# Fitting a minibinder to lactoylglutathione lyase

Our starting design is a helical binder of 79 residues that lays its third helix against lactoylglutathione lyase from Chloroflexota, with helices 1 and 4 adding support.

Starting binder: DEGEEEAEGERALRRLARALARGEYKPEDEEELEEIVREGDPDEFLDFLYYAGDREKGDPELKKAILKLADLVEEIARR

Target: MPRLDHVAIVVEDLEAALPFFRDLLGLPLDRVADVPEEEVRVAFFPMGGGEIELVQPTTSDSGVARFLARRGPGLHHICVEVEDLEATLRRLQAAGVQLIHEAPLIGRDGTRYAFIHPKSAFGVLVELYERPRVKEPVVPGEG

Modelled complex:
Amino acid sequence: MPRLDHVAIVVEDLEAALPFFRDLLGLPLDRVADVPEEEVRVAFFPMGGGEIELVQPTTSDSGVARFLARRGPGLHHICVEVEDLEATLRRLQAAGVQLIHEAPLIGRDGTRYAFIHPKSAFGVLVELYERPRVKEPVVPGEG
Amino acid sequence: DEGEEEAEGERALRRLARALARGEYKPEDEEELEEIVREGDPDEFLDFLYYAGDREKGDPELKKAILKLADLVEEIARR
């Protein structure tokens, strides 16, 4: 039921990283986009069941930029799409799993999401993203 | 579970960040921050603050305060 939405890899220089992922690994580059509200530039590689995102910070003072400066390039987070975020968070919190924020976050499109603390996830920052219902067609007789 | 030491430090960091965001950060809070950093792992606290700050989209003042608190943690750890 849950599915991989994306894997985010932080890089120092997107232009320097693209040849490895696009040309040597042969991954399909869809687009490169600036995301000013996140202070990053992102290259998106659709993988048939999620995306790989190469993320370059565009400022020096964001948390991503500071993470890069301290930890170097590499895996930043994975994002798992879930059908019911509230139920998932209840189960995680009942098991003692720590979240980064005190409550679920809401994106500009109304979509809900949350982050699992890396100490509760074997060193990996895990984003949980609630599957949008409006984008799926309604098919009678299916769950 | 009230017994987890890492969770206690991070709860204190959230409270201190909110105090910074509200203009309520006092010298006693600075002393508390110094103790947290000295007794804990400043690299782990910095990772936490960077993650929390980057994803705090709904409250820009809290986002700024979290990143400012990260500057303070970094400064204390250098001493």
């Amino acid at each position: 039921m849950p599915r991989l939405d994306h894997v985010a890899i932080v890089v120092e220089d997107l232009e320097a990283a693209l040849p490895f992922f696009r040309d040597l690994l042969g991954l399909p580059l869809d687009r490169v986009a600036d995301v000013p509200e996140e202070e990053v530039r992102v290259a998106f590689f659709p993988m048939g069941g999620g995306e790989i995102e190469l993320v370059q910070p565009t400022t020096s003072d964001s948390g991503v930029a500071r993470f890069l400066a301290r930890r170097g390039p590499g895996l930043h987070h994975i994002c798992v799409e879930v059908e019911d975020l509230e139920a998932t968070l209840r189960r995680l919190q009942a098991a003692g799993v720590q979240l980064i924020h005190e409550a679920p976050l809401i994106g500009r499109d109304g979509t809900r999401y949350a982050f699992i603390h890396p100490k509760s996830a074997f060193g990996v920052l895990v984003e949980l993203y609630e599957r949008p219902r409006v984008k799926e067609p309604v098919v009678p007789g299916e769950g | 579970d009230e017994g987890e030491e890492e969770a206690e430090g991070e709860r204190a960091l959230r409270r201190l960040a909110r105090a910074l965001a509200r203009g309520e950060y006092k010298p006693e809070d600075e002393e508390e921050l110094e103790e947290i950093v000295r007794e804990g792992d400043p690299d782990e606290f910095l990772d936490f603050l960077y993650y929390a700050g980057d994803r705090e989209k709904g409250d820009p003042e809290l986002k700024k305060a979290i990143l400012k608190l990260a500057d303070l943690v970094e400064e204390i750890a250098r001493r």

All the structures and binding effects here are computed, and none has been tested by experiment.

On binder helix 3, Tyr50 and Tyr51 lie against target Phe67 and its surroundings, while acidic side chains pair with target Arg66, Arg70 and Arg71. Each round mutates the best binder so far, the incumbent, and mutations carry forward only when the variant takes its place.

## Helix 3 and its neighbors

We begin with Glu6Gln, Phe48Tyr and Ala70Trp. Binder Glu6 pairs with target Lys119, Phe48 rests on target Ile100, and Ala70 grazes target Arg66. Swapped into the incumbent, these mutations leave predicted binding about the same. Trp70 lies against target Arg66 and Arg70, but the Lys119 salt bridge goes and Tyr48 hardly reaches Ile100, so gains and losses may cancel.

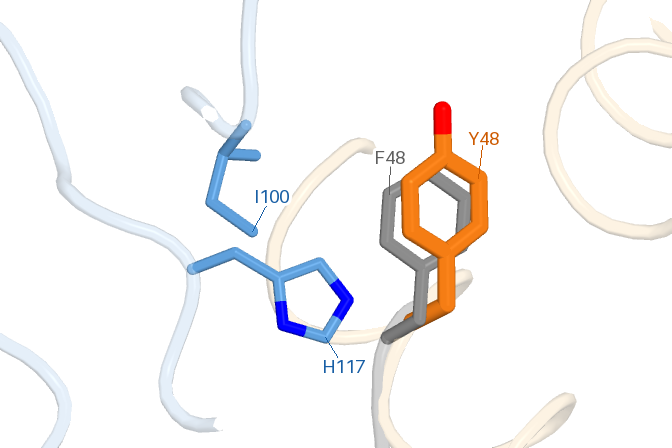
Phe48Tyr, with the old side chain gray, the new one orange, and target Ile100 and His117 blue. Throughout, dashed lines are the polar contacts of just the one model drawn; a bond that most other predictions lack is treated as absent in the text.

Next come Phe48Ser, Ala52Thr and Lys57Trp. Phe48 touches target Ile100, Ala52's backbone hydrogen-bonds to target His101, and Lys57 meets target Glu38 and Tyr113. In this variant, modeled recognition roughly equals the incumbent's. Thr52 contacts target Ile100, His101 and Phe115, perhaps making up for the missing ring, while Trp57 turns to target Arg108.

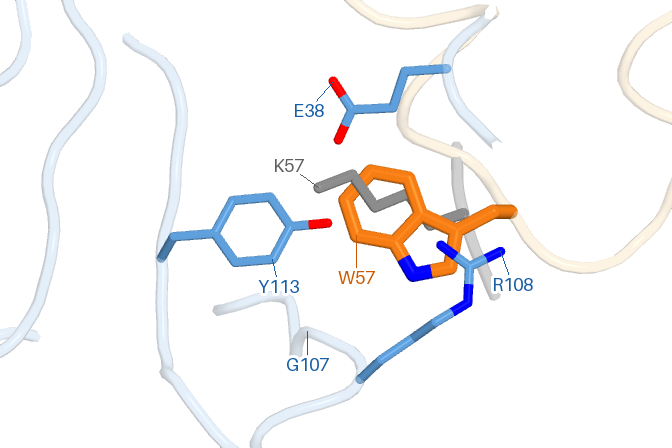
Lys57Trp with target Glu38, Arg108 and Tyr113.

Now take Glu6Lys, Glu44Met and Ala52Leu. Both glutamates contact target Lys119, and Ala52 bonds to target His101. Adding these mutations should make binding weaker. No reliable pose emerges, so contacts cannot explain it, though a lysine facing Lys119 could be repelled.

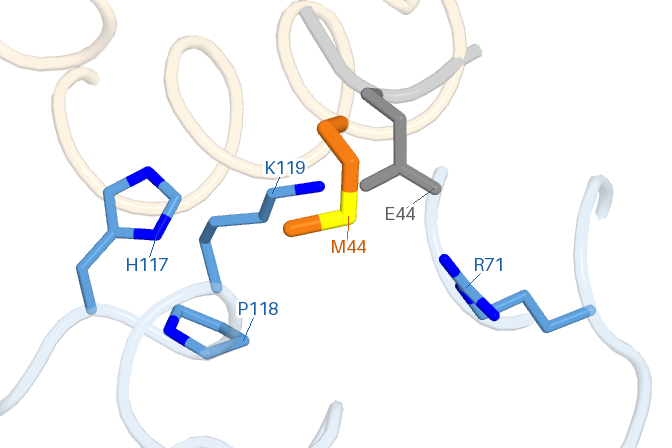
Glu44Met with target Arg71, His117, Pro118 and Lys119.

Asp47Val and Tyr51Gln change an aspartate paired with target Arg70 and Arg71, and a ring nestled among target Phe67, His76, Ile100, Pro118 and Leu125. The variant is predicted to be affinity-lowering. Its placement is uncertain, but polar glutamine seems a poor match for that largely hydrophobic pocket.

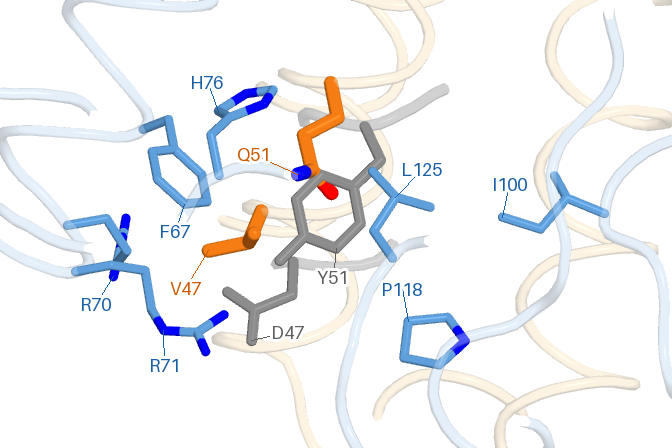
Tyr51Gln and Asp47Val with target Phe67, Arg70, Arg71 and Ile100.

Consider Asp47Leu with Lys57Arg. Asp47 pairs with those same arginines, and Lys57 with target Glu38. Here the mutations raise predicted binding, and both enter the incumbent. Leu47 lies against target Phe67 and Arg71, while Arg57 keeps the Glu38 bridge and hydrogen-bonds to target Tyr113. Binder Asp43 and Glu74 pick up bridges to the arginines, so the design may gain hydrophobic contact at little electrostatic cost.

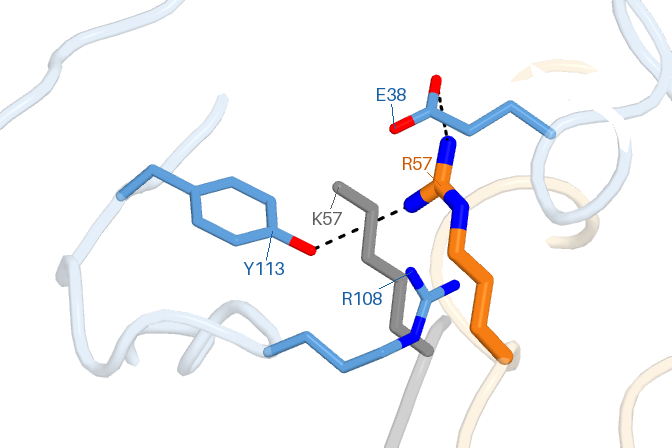
Lys57Arg with target Glu38, Arg108 and Tyr113.

Phe48Ala and Tyr51Phe alter the ring on target Ile100 and the ring in the pocket. The prediction for this variant is a large loss in affinity. Without a trustworthy pose, we can only suspect that removing both a ring and a hydroxyl unsettles helix 3.

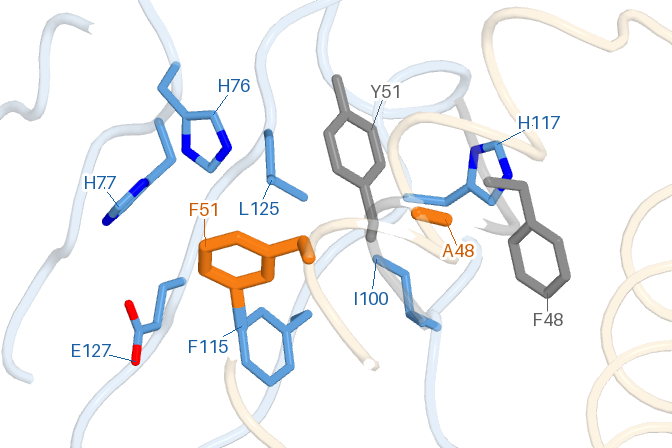
Tyr51Phe and Phe48Ala with target His76, Ile100, His117 and Leu125.

Then we have Tyr51Leu, in the pocket, and Asp54Val, where aspartate hydrogen-bonds to the backbone of target Gly63 and Val64. Swapped into the incumbent, the pair severely impairs modeled binding. The pose is again unresolved. Valine's side chain cannot make those bonds, and leucine may fill the pocket less well.

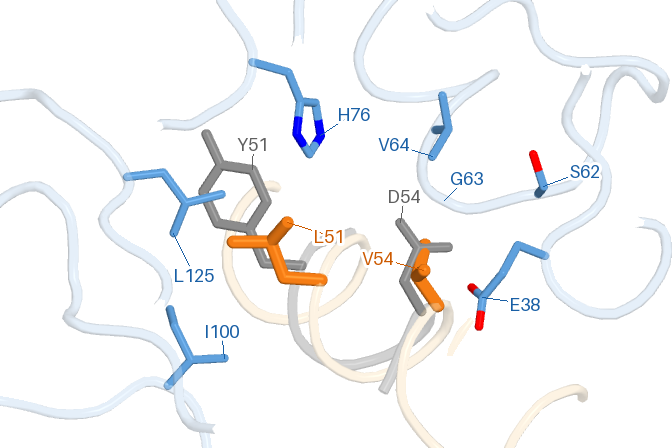
Tyr51Leu and Asp54Val with target Gly63, Val64, His76 and Ile100.

## Helix 1 and the turn out of helix 3

We move to Arg14Leu and Glu44Met. Arg14 bonds to the backbone of target Ile100 and touches target Glu102; Glu44 touches target Lys119. Predicted recognition is poorer than in the incumbent. Met44 settles against target His117, Pro118 and Lys119, but Leu14 finds no lasting partner. Losing the arginine's long polar reach may outweigh the new packing.

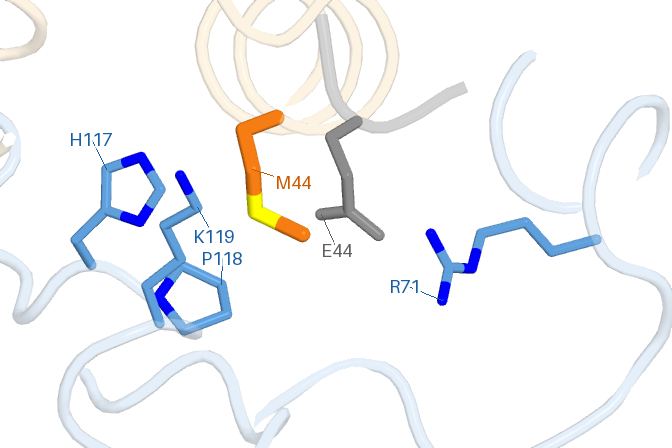
Glu44Met with target His117, Pro118 and Lys119.

Glu10Leu comes with Glu56Ser. Glu10 hydrogen-bonds to target His117, and Glu56 only brushes target His101. Adding these should make binding weaker. Leu10 still touches His117 but lacks the hydrogen bond, and binder Glu74 loses its bridge to target Arg70. Either loss could contribute.

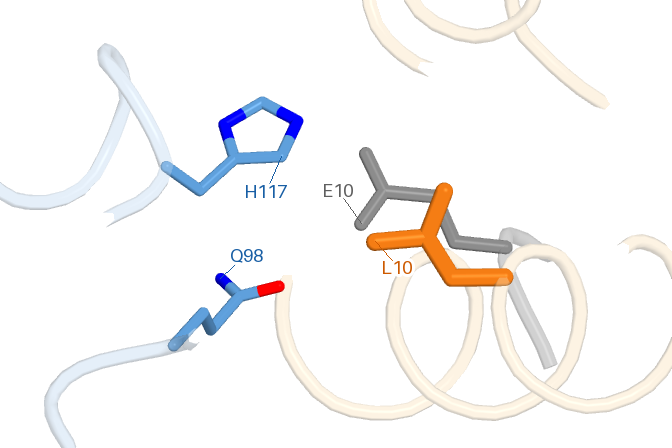
Glu10Leu with target Gln98 and His117.

Next are Glu5Arg, Arg55Ala and Leu69Ile. Arg55 now merely skims target His101 and Leu105, and the other two have no stable contact. This variant is predicted to be strongly affinity-enhancing, and it becomes the incumbent. Ala55 sits against target Phe115 and bonds through its backbone to target Tyr113. Binder Arg14 gains a bridge to target Glu102, though Arg57 loses its own to target Glu38. A small side chain may let the helix seat closer, but Arg5 and Ile69, still without steady contacts, could help indirectly.

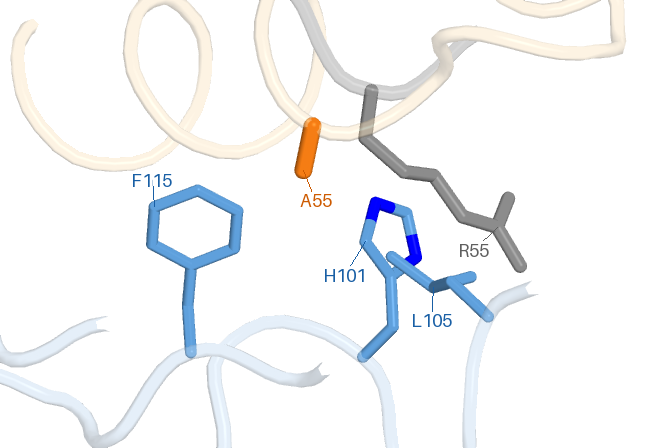
Arg55Ala with target His101, Leu105 and Phe115.

Now try Arg11Tyr, Gly58Leu and Ile66Gln. Arg11 rests on target Glu102; Gly58 grazes target Ile106, Arg108 and Tyr113; Ile66 grazes target His101. Here the mutations lower computed binding. Leu58 covers target Ile106 through Arg108, but binder Ala52 and Arg57 lose their backbone bonds to the target. Perhaps the loop needs glycine's flexibility.

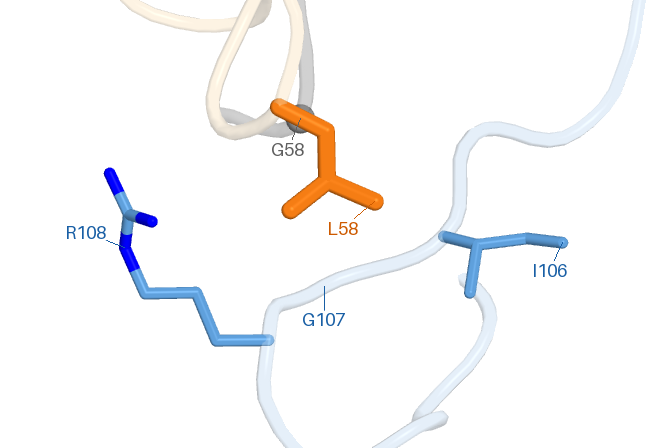
Gly58Leu with target Ile106, Gly107 and Arg108.

This round combines Ala7Glu, Ala55Arg and Arg57Lys. Ala7 brushes target Gln98, Ala55 touches target Phe115, Arg57 now pairs with target Glu127, and the latter two bond to target Tyr113. The computed result is a large loss in affinity. Glu7 reaches Gln98 and Arg55 still meets Phe115, but the Tyr113 bonds and Glu127 bridge vanish. Lys57 ends up beside target Arg108, where like charges probably repel.

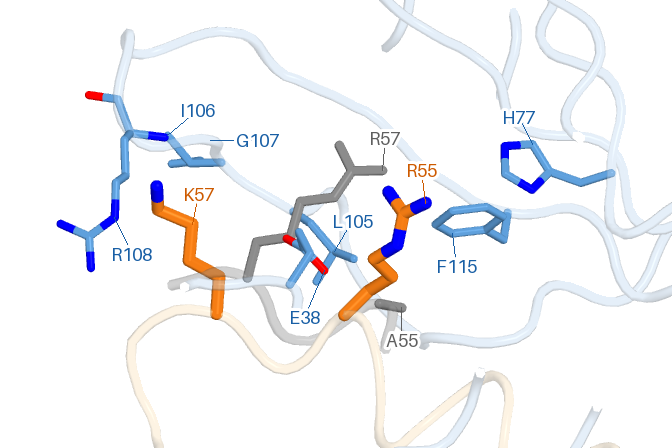
Arg57Lys and Ala55Arg with target Gly107, Arg108 and Phe115.

## The target's arginine-rich helix

Leu46Ile and Leu67Phe follow. Leu46 scarcely reaches target Arg70, while Leu67 touches target Ser62 and Arg66, with a backbone bond to the latter. Adding the pair should weaken binding. Ile46 now leans on Arg70 and binder Phe67 adds target Gly63, but the backbone bond is gone. The extra packing apparently does not compensate.

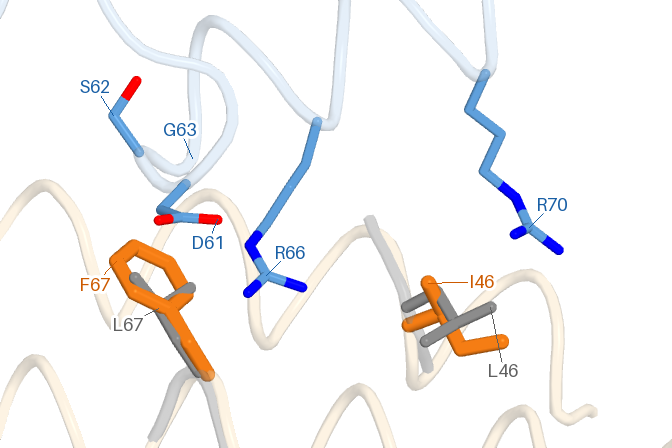
Leu67Phe and Leu46Ile with target Ser62, Gly63, Arg66 and Arg70.

Leu47Asp and Arg57Lys restore two starting residues. Leu47 touches target Phe67 and Arg71, and Arg57 holds target Tyr113 and Glu127. Modeled recognition is far poorer than in the incumbent. Asp47 regains its bridges to target Arg70 and Arg71 but leaves Phe67, and Lys57 keeps Tyr113 but misses Glu127. The abandoned contacts seem to be worth more than the recovered ones.

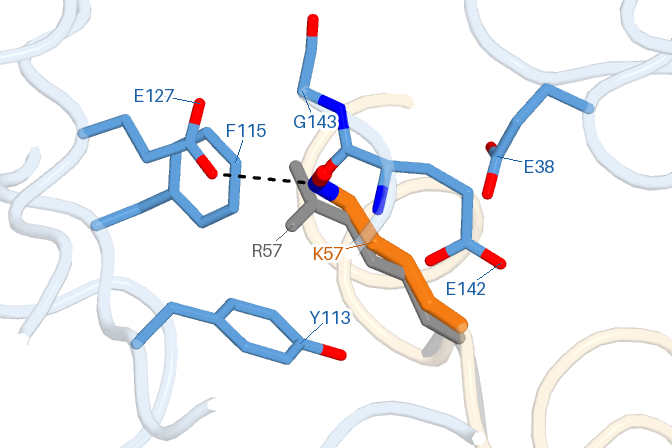
Arg57Lys with target Glu38, Tyr113, Glu127 and Glu142.

Now come Glu44Trp, Leu67Trp and Asp71Glu. Glu44 currently pairs with target Arg71, while Leu67 and Asp71 both engage target Arg66. The variant is predicted to be sharply affinity-lowering. Trp44 lies along target His117 through Lys119, Trp67 bonds to the backbone of target Asp61, and Glu71 keeps its bridge. Yet the Arg71 pairing goes, and binder Arg57 lets go of target Tyr113, so the bulky rings may shift the whole binder.

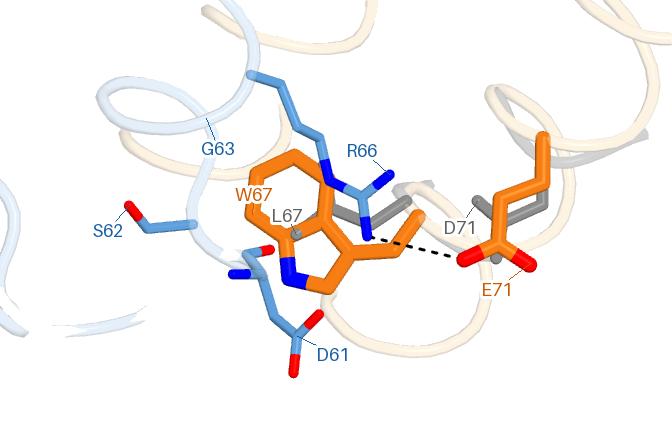
Leu67Trp and Asp71Glu with target Asp61, Ser62, Gly63 and Arg66.

## The target's strands and central pocket

Take Ala52Arg, Ala55Leu and Arg57Leu. Ala52 bonds to target His101, while Ala55 and Arg57 between them hold target Tyr113, Phe115 and Glu127. Here the mutations greatly lower predicted binding. Arg52 pairs with target Glu102 and Leu55 packs broadly, but Leu57 meets only target Glu38, and the links to Tyr113 and Glu127 disappear. Crowding and lost charge pairing are both plausible causes.

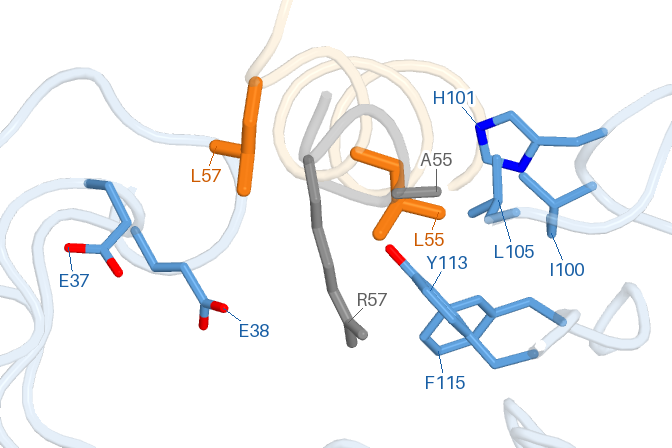
Ala55Leu and Arg57Leu with target Glu38, His101, Tyr113 and Phe115.

Phe48Ala and Glu56Arg change the ring on target Ile100 and a glutamate now hydrogen-bonded to target His101. The prediction is a steep loss in affinity. Arg56 swings to target Glu38, Ala48 hardly reaches Ile100, and binder Ala55 loses its bond to target Tyr113. Either mutation could be loosening the fit.

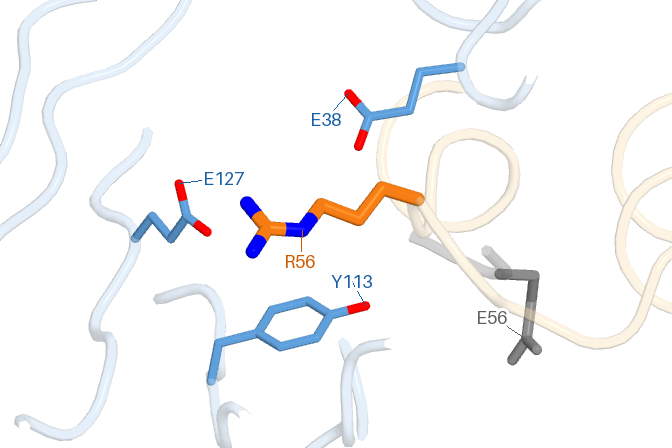
Glu56Arg, with the old binder laid onto the new pose, beside target Glu38, Tyr113 and Glu127.

Leu47Asp and Tyr51Phe change the leucine on target Phe67 and Arg71, and the tyrosine in the pocket. Swapped into the incumbent, they impair predicted binding. Phe51 keeps the pocket contacts, and Asp47 touches Phe67 while pairing with target Arg70 and Arg71. Binder Glu74 loses its Arg70 bridge, but the contacts offer no clear explanation.

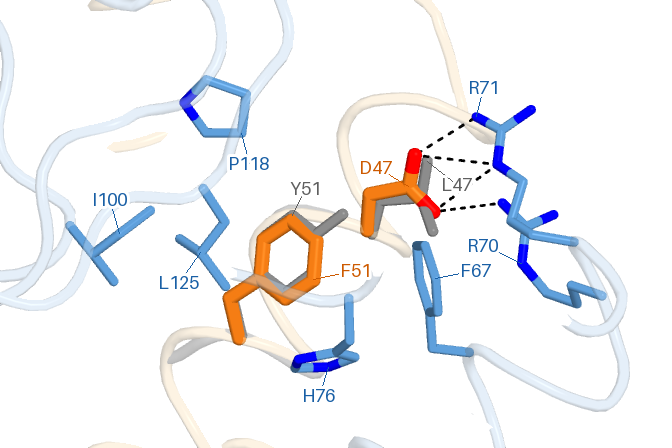
Tyr51Phe and Leu47Asp with target Phe67, Arg70, Arg71 and Ile100.

## The whole interface

The best design overall comes from round 10 and carries Glu5Arg, Asp47Leu, Arg55Ala, Lys57Arg and Leu69Ile. It is predicted to bind far better than the start, with a confidently modeled interface.

Final binder: DEGEREAEGERALRRLARALARGEYKPEDEEELEEIVREGDPDEFLLFLYYAGDAERGDPELKKAILKIADLVEEIARR

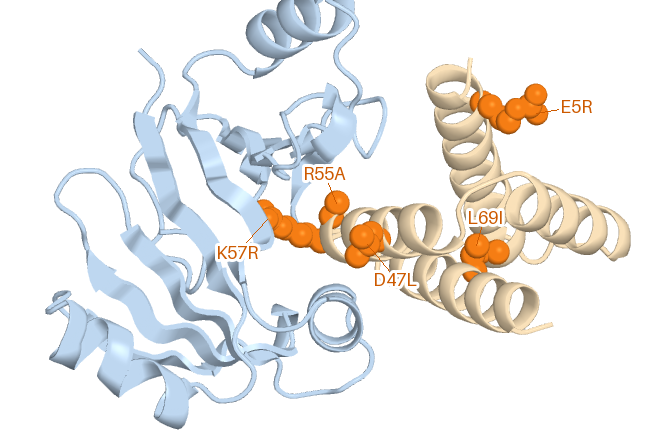
The final complex, with the target pale blue, the binder pale orange, and side chains that differ from the start as orange spheres.

So what does this target want? Mutations always came in groups, so preferences at single positions are inferences. The predictions favor a hydrophobic face on helix 3, with Tyr51 in the pocket and Leu47 and Tyr50 against target Phe67. Phe48 covers target Ile100; both alanine variants fare badly, although variants with tyrosine or serine hold level in the starting design.

Toward the loop, they favor Asp54 against the target backbone, a small Ala55 on target Phe115, Glu56 at target His101, Arg57 reaching target Tyr113 and Glu127, and a flexible Gly58. At the rim, they favor Glu10 at target His117, Arg14 at target Ile100 and Glu102, and acids at binder positions 43, 44, 71 and 74 facing the target's arginines.

They argue against a nonaromatic residue at binder position 51, a return to aspartate at 47, and added bulk at 44, 55, 58 or 67, especially where new packing comes at the cost of a backbone hydrogen bond.